# Reading a nanobody interface on a GntR family regulator

An arginine at the end of a helix, with two glutamates just before it, marks this site on a GntR family transcriptional regulator from Phytoactinopolyspora. The binder is a nanobody of 124 residues. All structures and binding effects described here are computed, not measured.

Target sequence: MVIPKFDPHADEPGYLYMKLADHVASYIETGDLVPGSRLPGEEEFAAQHDVSVGTVRRATDELRERGLVVTLPAKGTYIVNPDRKPSATREPTSREP

Starting nanobody: QVQLQESGGGLEQAGDSLRLSCAASGLPVRLFAMGWFRQAPGKEREFVAYIEPVFGDTYYTNSVKGRFTISRDNAKNTVYLQMNSLKPEDTAVYYCARIRRGETDGSPLYYSYWGQGTQVTVSS

A model of the two together, with the target as the first chain:
């Protein structure tokens, strides 16, 4: 199956990184991107989607802000694995307002 | 354009239940961390609850844990806050928002794309 890439040359520059982030999030939701797997490096990811490295970096930051990926120093960026998260009863209430 | 519209507030008695709704347009709530904040008169806005994207894990501030439940209906693109065992201390304007997380565990929660809020008043 060939999944079409979105058009990186659209005249909506303020939305490109959000569209890429939503694209990735949707494949995590369907299970096409496996929880716990590693995203490609920024240069490889940019080439795969015909976008700038800056766009990939902003999209990755967006996914991190949503809680869908985590960056491990010297290891890379990984899709969050819900089976390895602390239990839902470990809410961070003591460290949040 | 993102719009969030809160509804379902009202005047209740202590011990009553109430369900708030947040209808969203311009973002699919299933793909974002969504949450509720509240602001009582003369106080700063405080975090109440949020639900994570995709897998739907939930988090609550201590004062509402066990009494409030956040949920969502992805088909209606709507986030809910079920409030049980209401207390006068729950009196506030309630806001729905997209939650943003910092880079590290324990970082402050941030919010964006919030509406006008809905008033909840709980009398003793």
């Amino acid at each position: 199956m060939v999944i079409p890439k979105f058009d990186p040359h659209a005249d909506e520059p303020g939305y490109l990184y959000m569209k890429l982030a939503d694209h990735v999030a949707s494949y995590i939701e369907t299970g096409d991107l496996v929880p716990g797997s590693r995203l490609p490096g920024e240069e490889e990811f940019a080439a795969q989607h015909d976008v700038s490295v800056g766009t990939v970096r902003r999209a990755t930051d967006e996914l991190r802000e949503r809680g869908l990926v985590v960056t491990l120093p010297a290891k890379g960026t990984y899709i969050v694995n819900p089976d390895r998260k602390p239990s839902a009863t470990r809410e961070p209430t003591s460290r949040e307002p | 354009q993102v719009q969030l519209q809160e509804s379902g507030g009202g005047l209740e008695q202590a011990g009553d239940s109430l369900r708030l709704s947040c209808a969203a347009s311009g973002l699919p709530v299933r793909l974002f961390a969504m949450g509720w904040f509240r602001q009582a008169p003369g106080k700063e806005r405080e975090f109440v609850a949020y639900i994570e994207p995709v897998f739907g894990d939930t988090y609550y501030t201590n004062s509402v844990k066990g009494r409030f439940t956040i949920s969502r209906d992805n088909a209606k693109n709507t986030v809910y806050l079920q409030m049980n065992s209401l207390k006068p201390e729950d009196t506030a304007v309630y806001y729905c928002a997209r939650i943003r997380r910092g880079e590290t565990d324990g970082s402050p929660l941030y919010y964006s794309y919030w509406g006008q809020g809905t008033q909840v008043t709980v009398s003793s």

Numbering is sequential along each chain and follows no antibody scheme. Target residues are labelled as such, and all others belong to the binder. Each variant is made from, and compared with, the best design so far, called the reference.

## The binding loops and the target helices

Q: What is the binding consequence of Phe55Gly + Arg101Val?

A: Predicted binding is reduced, so the reference stays. Phe55 in CDR2 rests against target Ile28 and Pro82. Arg101 in CDR3 touches target Glu65 and Gly67 and pairs backbones with that glutamate. The variant has no reliable pose. Glycine removes a hydrophobic ring, a plausible cost, but neither mutation is tested alone.

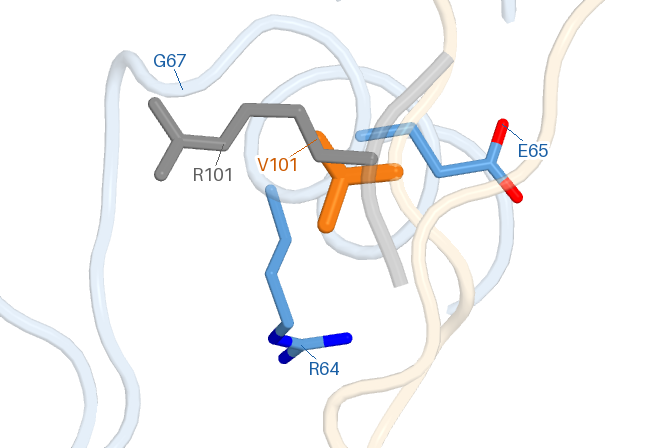
Arg101Val is laid onto the earlier pose beside target Arg64, Glu65 and Gly67, with the old side chain gray, the new one orange and the target blue. The close-ups each come from a single predicted structure, whose polar contacts are dashed; a bond that most other predictions lack is treated as absent in the text.

Q: Is this binder improved by Tyr50Arg + Arg98Tyr?

A: It appears not; predicted binding hardly changes, and neither mutation is kept. Tyr50 in CDR2 has no stable contact. Arg98 in CDR3 forms a salt bridge with target Glu62 but lies near the positive target Arg66. Tyrosine may remove attraction and repulsion together, though the variant cannot be placed well enough to tell.

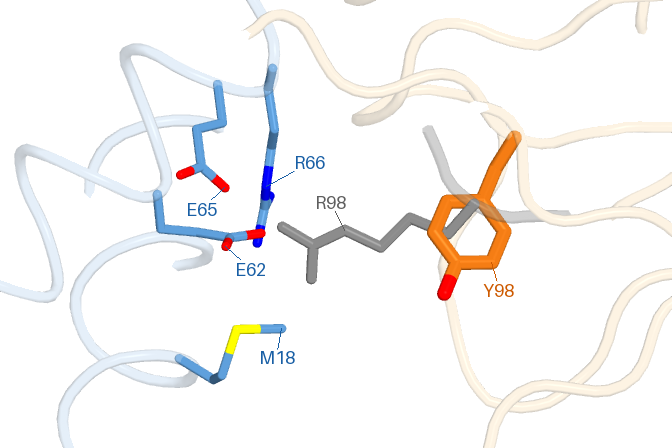
Arg98Tyr is shown with target Met18, Glu62, Glu65 and Arg66.

Q: How does Asp57Glu + Arg98Trp affect the bound state?

A: Its modelled stability is about the same, and the reference stands. Asp57 in CDR2 and Arg98 lose their salt bridges to target Lys85 and Glu62, and their replacements only graze the target. The pose shifts, adding contacts that may compensate: Arg100 pairs with target Glu62, while Phe37 and Tyr111 meet target Ser94 and Arg95, respectively.

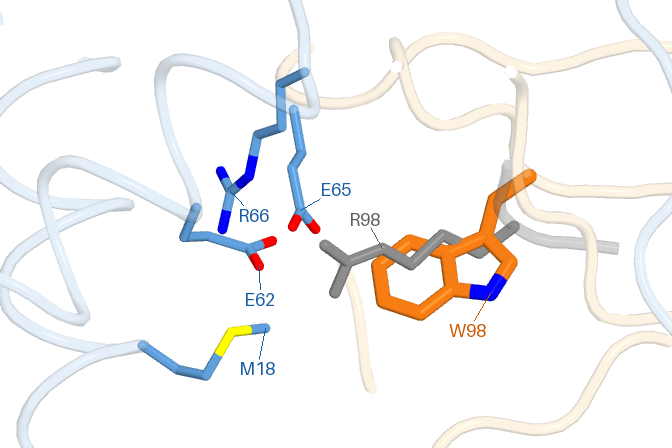
Arg98Trp is shown with target Met18, Glu62, Glu65 and Arg66.

Q: The Leu31Tyr + Pro108Val variant and the reference bind about equally. True or false?

A: False; the variant is predicted to bind better and becomes the reference. Leu31 in CDR1 touches target Ala25 and makes a backbone hydrogen bond to target Arg66. Tyr31 instead lies across target Asp22, Ala25 and Ser26 and hydrogen-bonds to target Glu29. A ring with a polar tip plausibly suits this partly polar helix. Position 108 in CDR3 has no stable contact before or after, but could contribute indirectly.

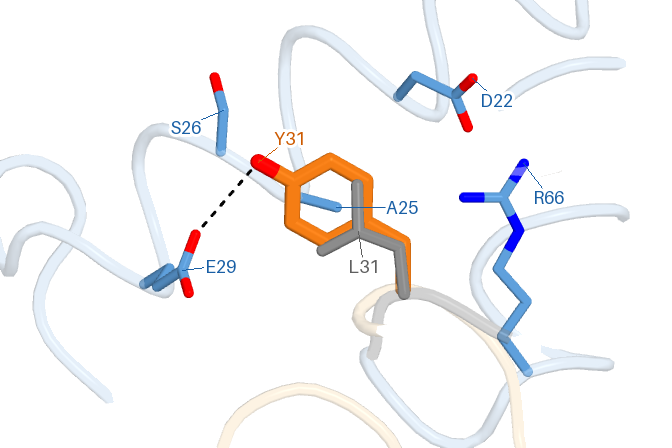
Leu31Tyr is shown with target Asp22, Ala25, Ser26, Glu29 and Arg66.

Q: What does Tyr31Lys + Phe32Leu do to binding?

A: Computed binding falls sharply, and the variant is dropped. In the reference, Tyr31 covers its helix while Phe32 lies against target Met18 and Arg66. No dependable pose emerges for the variant. A flexible lysine and a smaller leucine probably cannot replace two broad aromatic surfaces.

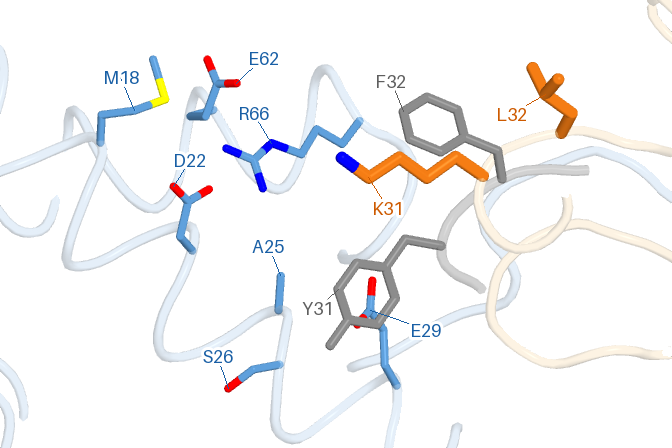
Tyr31Lys + Phe32Leu is shown with target residues including Met18, Asp22, Glu29 and Arg66.

Q: Does Tyr50Trp + Val54Arg improve the binder?

A: It appears not; predicted binding is far worse, so the reference holds. Tyr50 only brushes target Thr89, whereas Val54 nestles against target Ile28, Glu29 and Leu68. The variant's pose is uncertain. A long, charged arginine may fit that largely hydrophobic patch badly despite the glutamate, and tryptophan's bulk could also interfere.

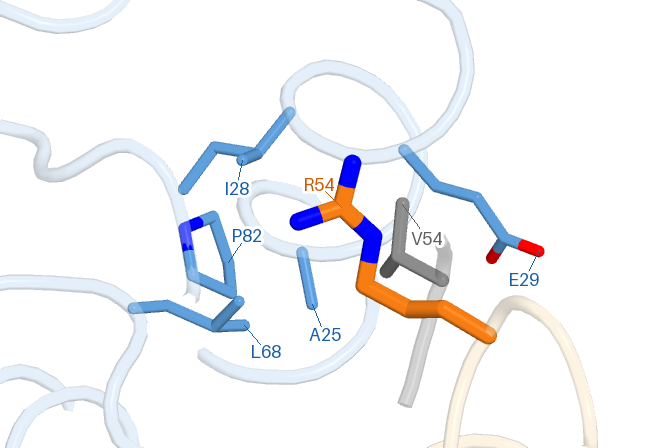
Val54Arg is shown with target Ala25, Ile28, Glu29, Leu68 and Pro82.

## CDR3 and the target's tail

Q: How would you characterise the impact of Arg101Val + Tyr111Ser on the bound state?

A: The modelled complex is stabilised, and both mutations are carried forward. Val101 retains the packing and backbone pairing with target Glu65 and adds a backbone hydrogen bond to target Arg64. Ser111 gives up tyrosine's packing against target Thr93 and Ser94, but keeps the backbone pairing with that threonine and adds another hydrogen bond to its backbone. Framework Trp114 now meets target Ser94. Since valine is acceptable here, Phe55Gly looks the likelier cause of the first variant's loss.

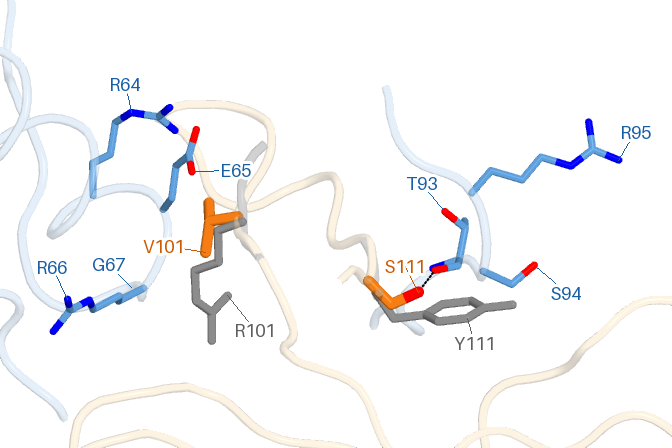
Arg101Val + Tyr111Ser is shown with target residues including Arg64, Glu65, Thr93 and Ser94.

Q: Gly106Ser + Ser111Ala leaves binding about where it is. True or false?

A: False; computed binding improves, making this the reference. Position 106 loses a backbone hydrogen bond to target Arg90. Ala111 loses serine's extra bond to target Thr93 but keeps the backbone pairing, so the hydroxyl seems dispensable. Gly102 gains a backbone hydrogen bond to target Arg64, yet these contacts do not fully explain the improvement.

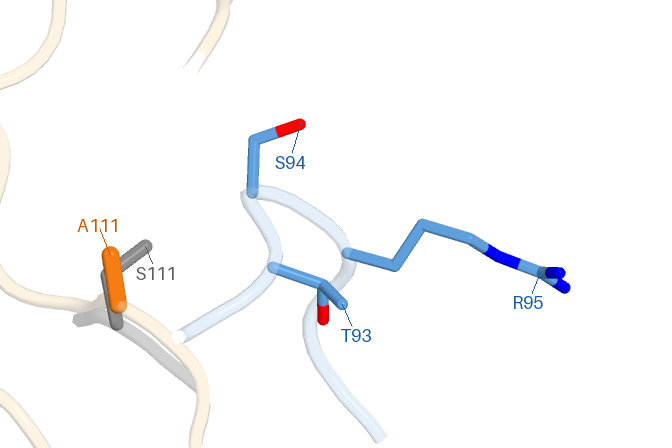
Ser111Ala is shown with target Thr93, Ser94 and Arg95.

## The rings of CDR1 and CDR2

Q: How would you summarise the effect of Phe32Tyr + Pro53Ala?

A: Binding is predicted to weaken, and the pair is set aside. Tyr32 still touches target Met18 and Arg66 and adds hydrogen bonds to target Glu62 and Arg66. Ala53, like proline, meets target Leu68. Arg45 gains contact with target Ser94, but Arg100 trades its salt bridge with target Glu65 for packing. That trade, or the loss of proline's rigidity, may outweigh the new bonds.

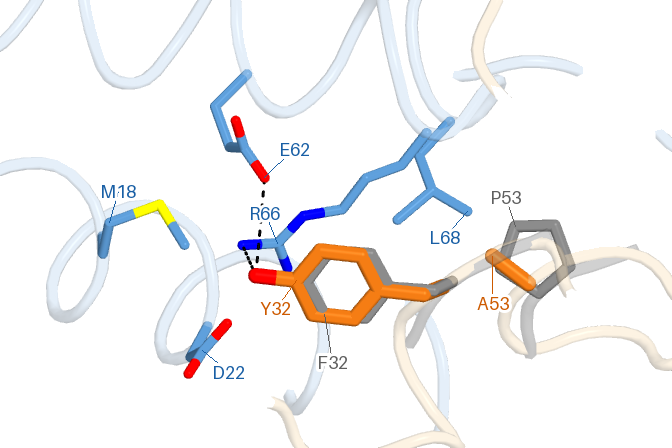
Phe32Tyr + Pro53Ala is shown with target Met18, Asp22, Glu62, Arg66 and Leu68.

Q: Is the binder better with Phe32Tyr + Phe55Tyr?

A: It appears not; modelled binding worsens, and both phenylalanines stay. Tyr32 hydrogen-bonds to target Arg66 but leaves target Met18. Tyr55 keeps target Pro82 while losing target Ile28 and Pro35. Arg45 and Arg100 change as in the previous variant. Hydroxyls are costly to strip of water, which may disfavour tyrosine at these packed positions.

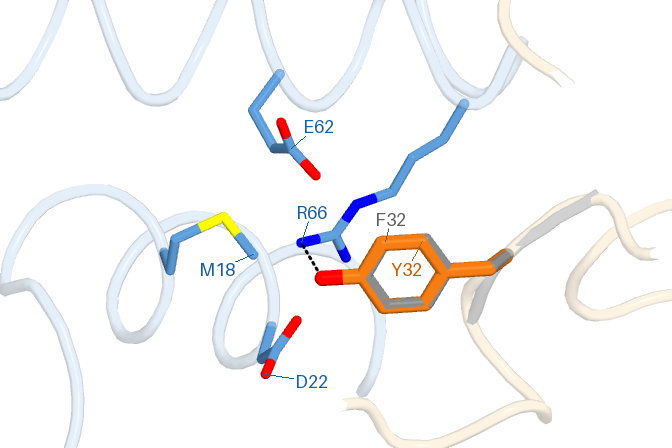
Phe32Tyr is shown with target Met18, Asp22, Glu62 and Arg66.

## Around the edges and centre of the interface

Q: What happens to the bound state with Ser106Arg + Ser107Lys?

A: Its predicted stability is essentially unaltered, so the reference remains. Unlike serine, Arg106 reaches target Val70 and hydrogen-bonds to the backbone of target Thr71. Position 107 only grazes target Arg90 either way. The new contacts may just repay the cost of ordering a flexible side chain.

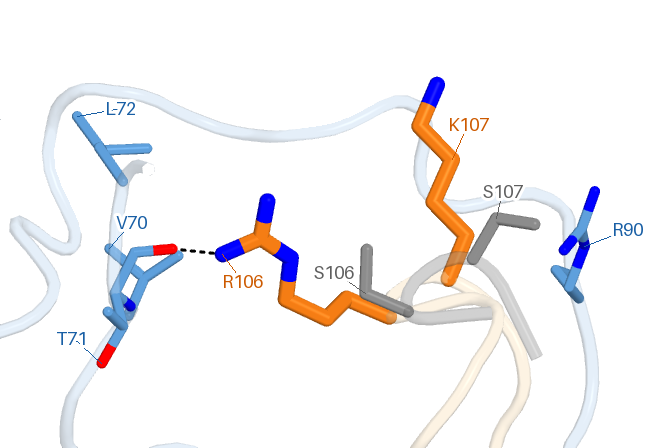
Ser106Arg + Ser107Lys is shown with target Val70, Thr71, Leu72 and Arg90.

Q: The Arg30Gly + Ser107Ala variant binds about as well as the reference. True or false?

A: False; it is predicted to bind far worse and is discarded. Arg30 in CDR1 forms a salt bridge with target Glu29, whereas Ser107 scarcely reaches target Arg90. Removing the charge is the likelier cause, although the variant gives no reliable pose to check.

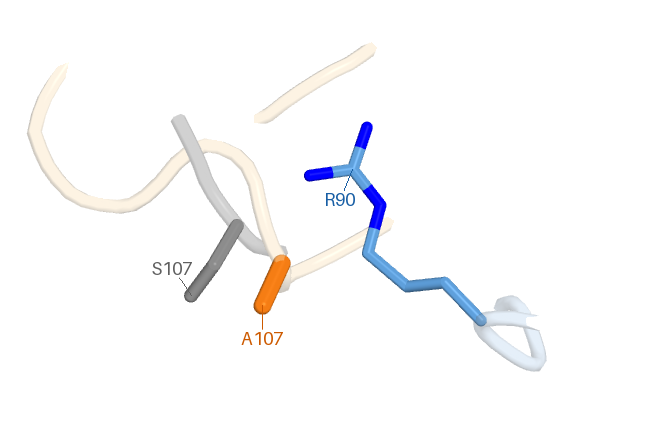
Ser107Ala is laid onto the earlier pose beside target Arg90.

Q: What is the consequence of Pro53Met + Ser112Tyr for binding?

A: Expected binding is greatly reduced, and neither mutation is kept. Pro53 sits against target Leu68, while Ser112 in CDR3 has no lasting contact. The variant cannot be placed with confidence. Methionine may crowd or loosen CDR2, and both variants that replace this proline fare worse, though each carries another mutation.

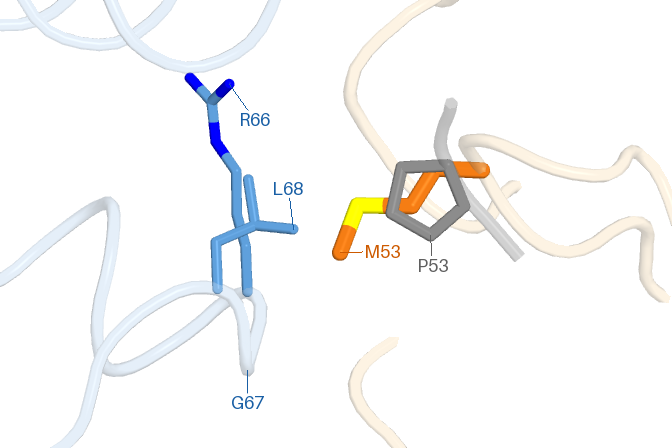
Pro53Met is shown with target Arg66, Gly67 and Leu68.

Q: Is this binder improved by Gly102Val + Glu103Asp?

A: It appears not; computed binding weakens, and the reference stays. Val102 touches target Pro97, but positions 101 and 102 both lose their backbone hydrogen bonds to target Arg64. The shorter Asp103 also loses glutamate's faint contact with that arginine. Glycine may permit a CDR3 turn that branched valine resists.

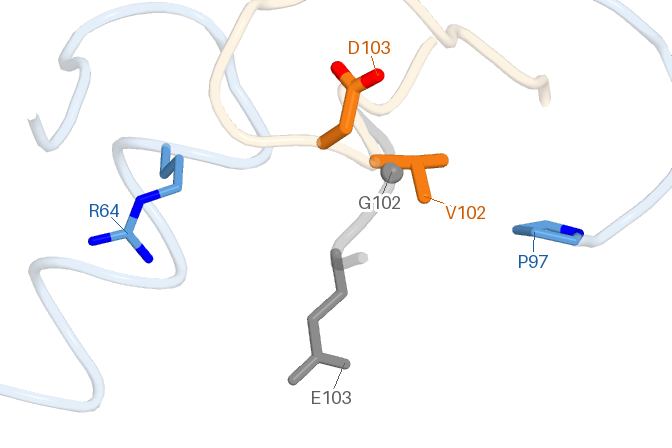
Gly102Val + Glu103Asp is shown with target Arg64 and Pro97.

Q: How does the bound state respond to Phe55Ala + Val101Met?

A: It is strongly destabilised in the model, so the variant is rejected. Ala55 loses the ring's contacts with target Ile28, Pro35 and Pro82, and Val54 also leaves that isoleucine. Met101 holds target Glu65 and touches target Gly67 but loses the bond to target Arg64. As with Phe55Gly, an emptied hydrophobic patch is a plausible cause, though position 101 changes both times.

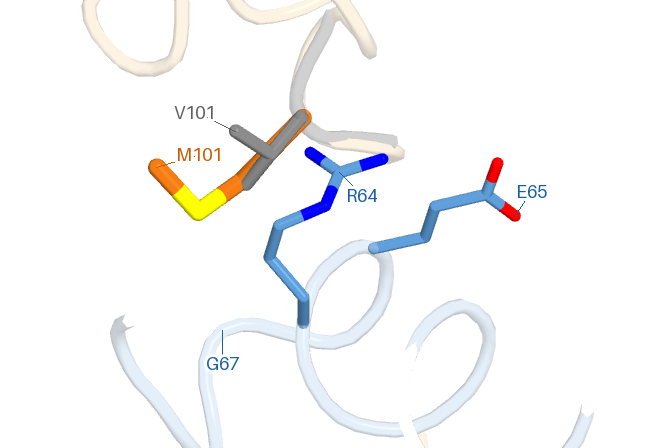
Val101Met is shown with target Arg64, Glu65 and Gly67.

Q: Gly102Tyr + Ala111Thr makes little difference to binding. True or false?

A: False; predicted binding is much worse, and the reference holds. The pose shifts, Tyr102 finds no stable contact, and positions 101 and 102 again lose their bonds to target Arg64. Thr111 bonds to the backbone of target Ser94 and Arg95 instead of target Thr93, which Phe37 also leaves. Larger side chains may push CDR3 out of register with the tail.

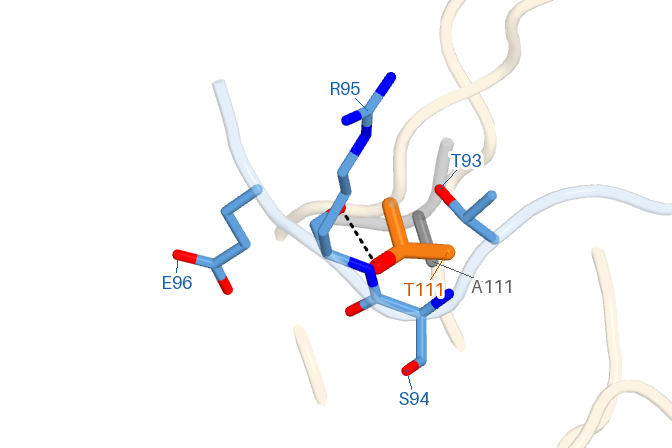
Ala111Thr is shown with target Thr93, Ser94, Arg95 and Glu96.

Q: What does Ala33Ser + Ser106Gly mean for binding?

A: Computed binding drops steeply, and the pair is not kept. Position 33 in CDR1 only brushes target Arg66 before and after, and position 106 has no stable contact in either design. The pose shifts and Glu103 settles against target Arg64. These contacts do not explain so large a loss.

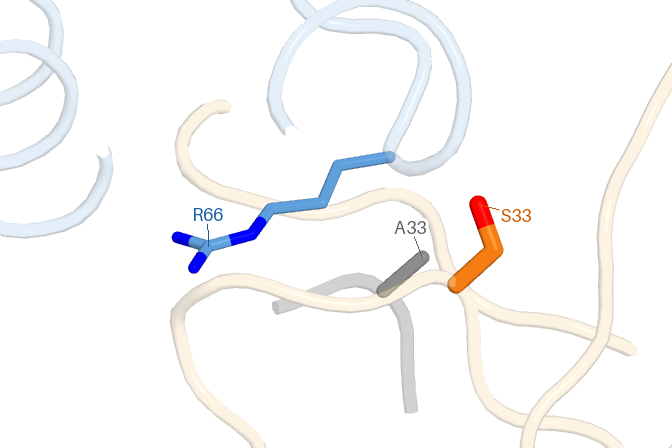
Ala33Ser is shown with target Arg66.

Q: Does Arg30Tyr + Arg100Tyr make a better binder?

A: It appears not; binding is predicted to be far weaker, so both arginines stay. Arg30 pairs with target Glu29 and Arg100 with target Glu65. The variant has no trustworthy pose, but neutral tyrosines cannot form those salt bridges, which probably accounts for the decline.

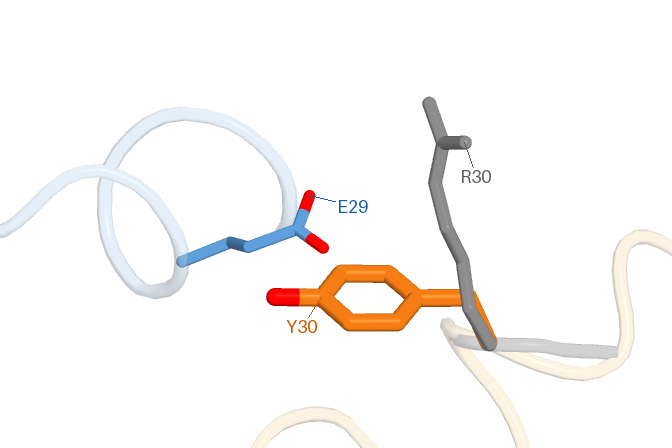
Arg30Tyr is laid onto the earlier pose beside target Glu29.

Q: How would you describe the bound state after Ile99Lys + Tyr110Gln?

A: The modelled complex is greatly destabilised, and the reference stands. In CDR3, Ile99 rests on target Pro92 and Tyr110 on target Glu96 and Pro97. The variant's placement is unresolved. Proline rings offer nonpolar surfaces that lysine and glutamine probably cover less well.

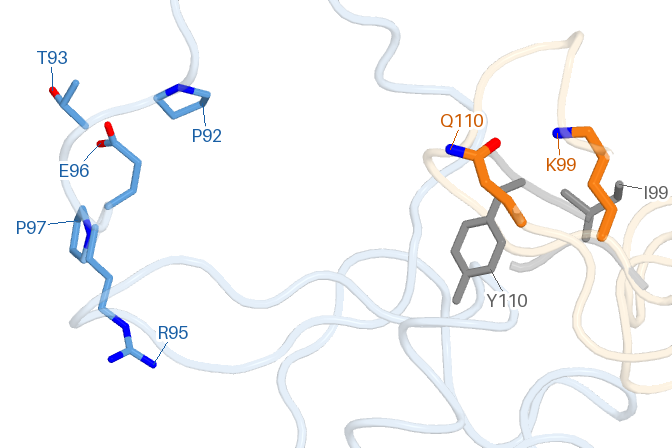
Ile99Lys + Tyr110Gln is shown with target Pro92, Thr93, Arg95, Glu96 and Pro97.

## The whole interface

The best design carries Leu31Tyr + Arg101Val + Gly106Ser + Pro108Val + Tyr111Ala. It is predicted to bind far better than the start, with moderate confidence in the modelled interface.

Final sequence: QVQLQESGGGLEQAGDSLRLSCAASGLPVRYFAMGWFRQAPGKEREFVAYIEPVFGDTYYTNSVKGRFTISRDNAKNTVYLQMNSLKPEDTAVYYCARIRVGETDSSVLYASYWGQGTQVTVSS

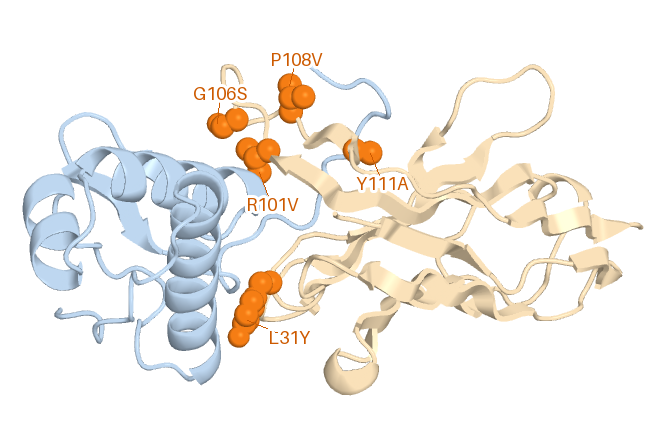
The final complex is shown with the target pale blue, the binder pale orange and the side chains that differ from the start as orange spheres.

Because the mutations come in pairs, preferences at single positions are inferences. Against the target's helices and neighbouring loops, the predictions favour tyrosine at binder position 31, phenylalanines at 32 and 55, and compact, nonpolar Pro53 and Val54. They also favour Arg30 and Arg100 opposite target Glu29 and Glu65, while Arg98 appears more replaceable.

In CDR3, they favour valine at 101, glycine at 102 and a small residue at 111, with backbone hydrogen bonds to target Arg64, Glu65 and Thr93. Hydrophobic Ile99 and aromatic Tyr110 cover the tail's prolines, supported by framework Phe37 and Phe47.

The predictions argue against shrinking the rings at 31, 32 and 55, adding hydroxyls to the latter two, putting charge into the hydrophobic contacts, neutralising Arg30 or enlarging Gly102. Extra hydrogen bonds alone do not ensure better predicted binding.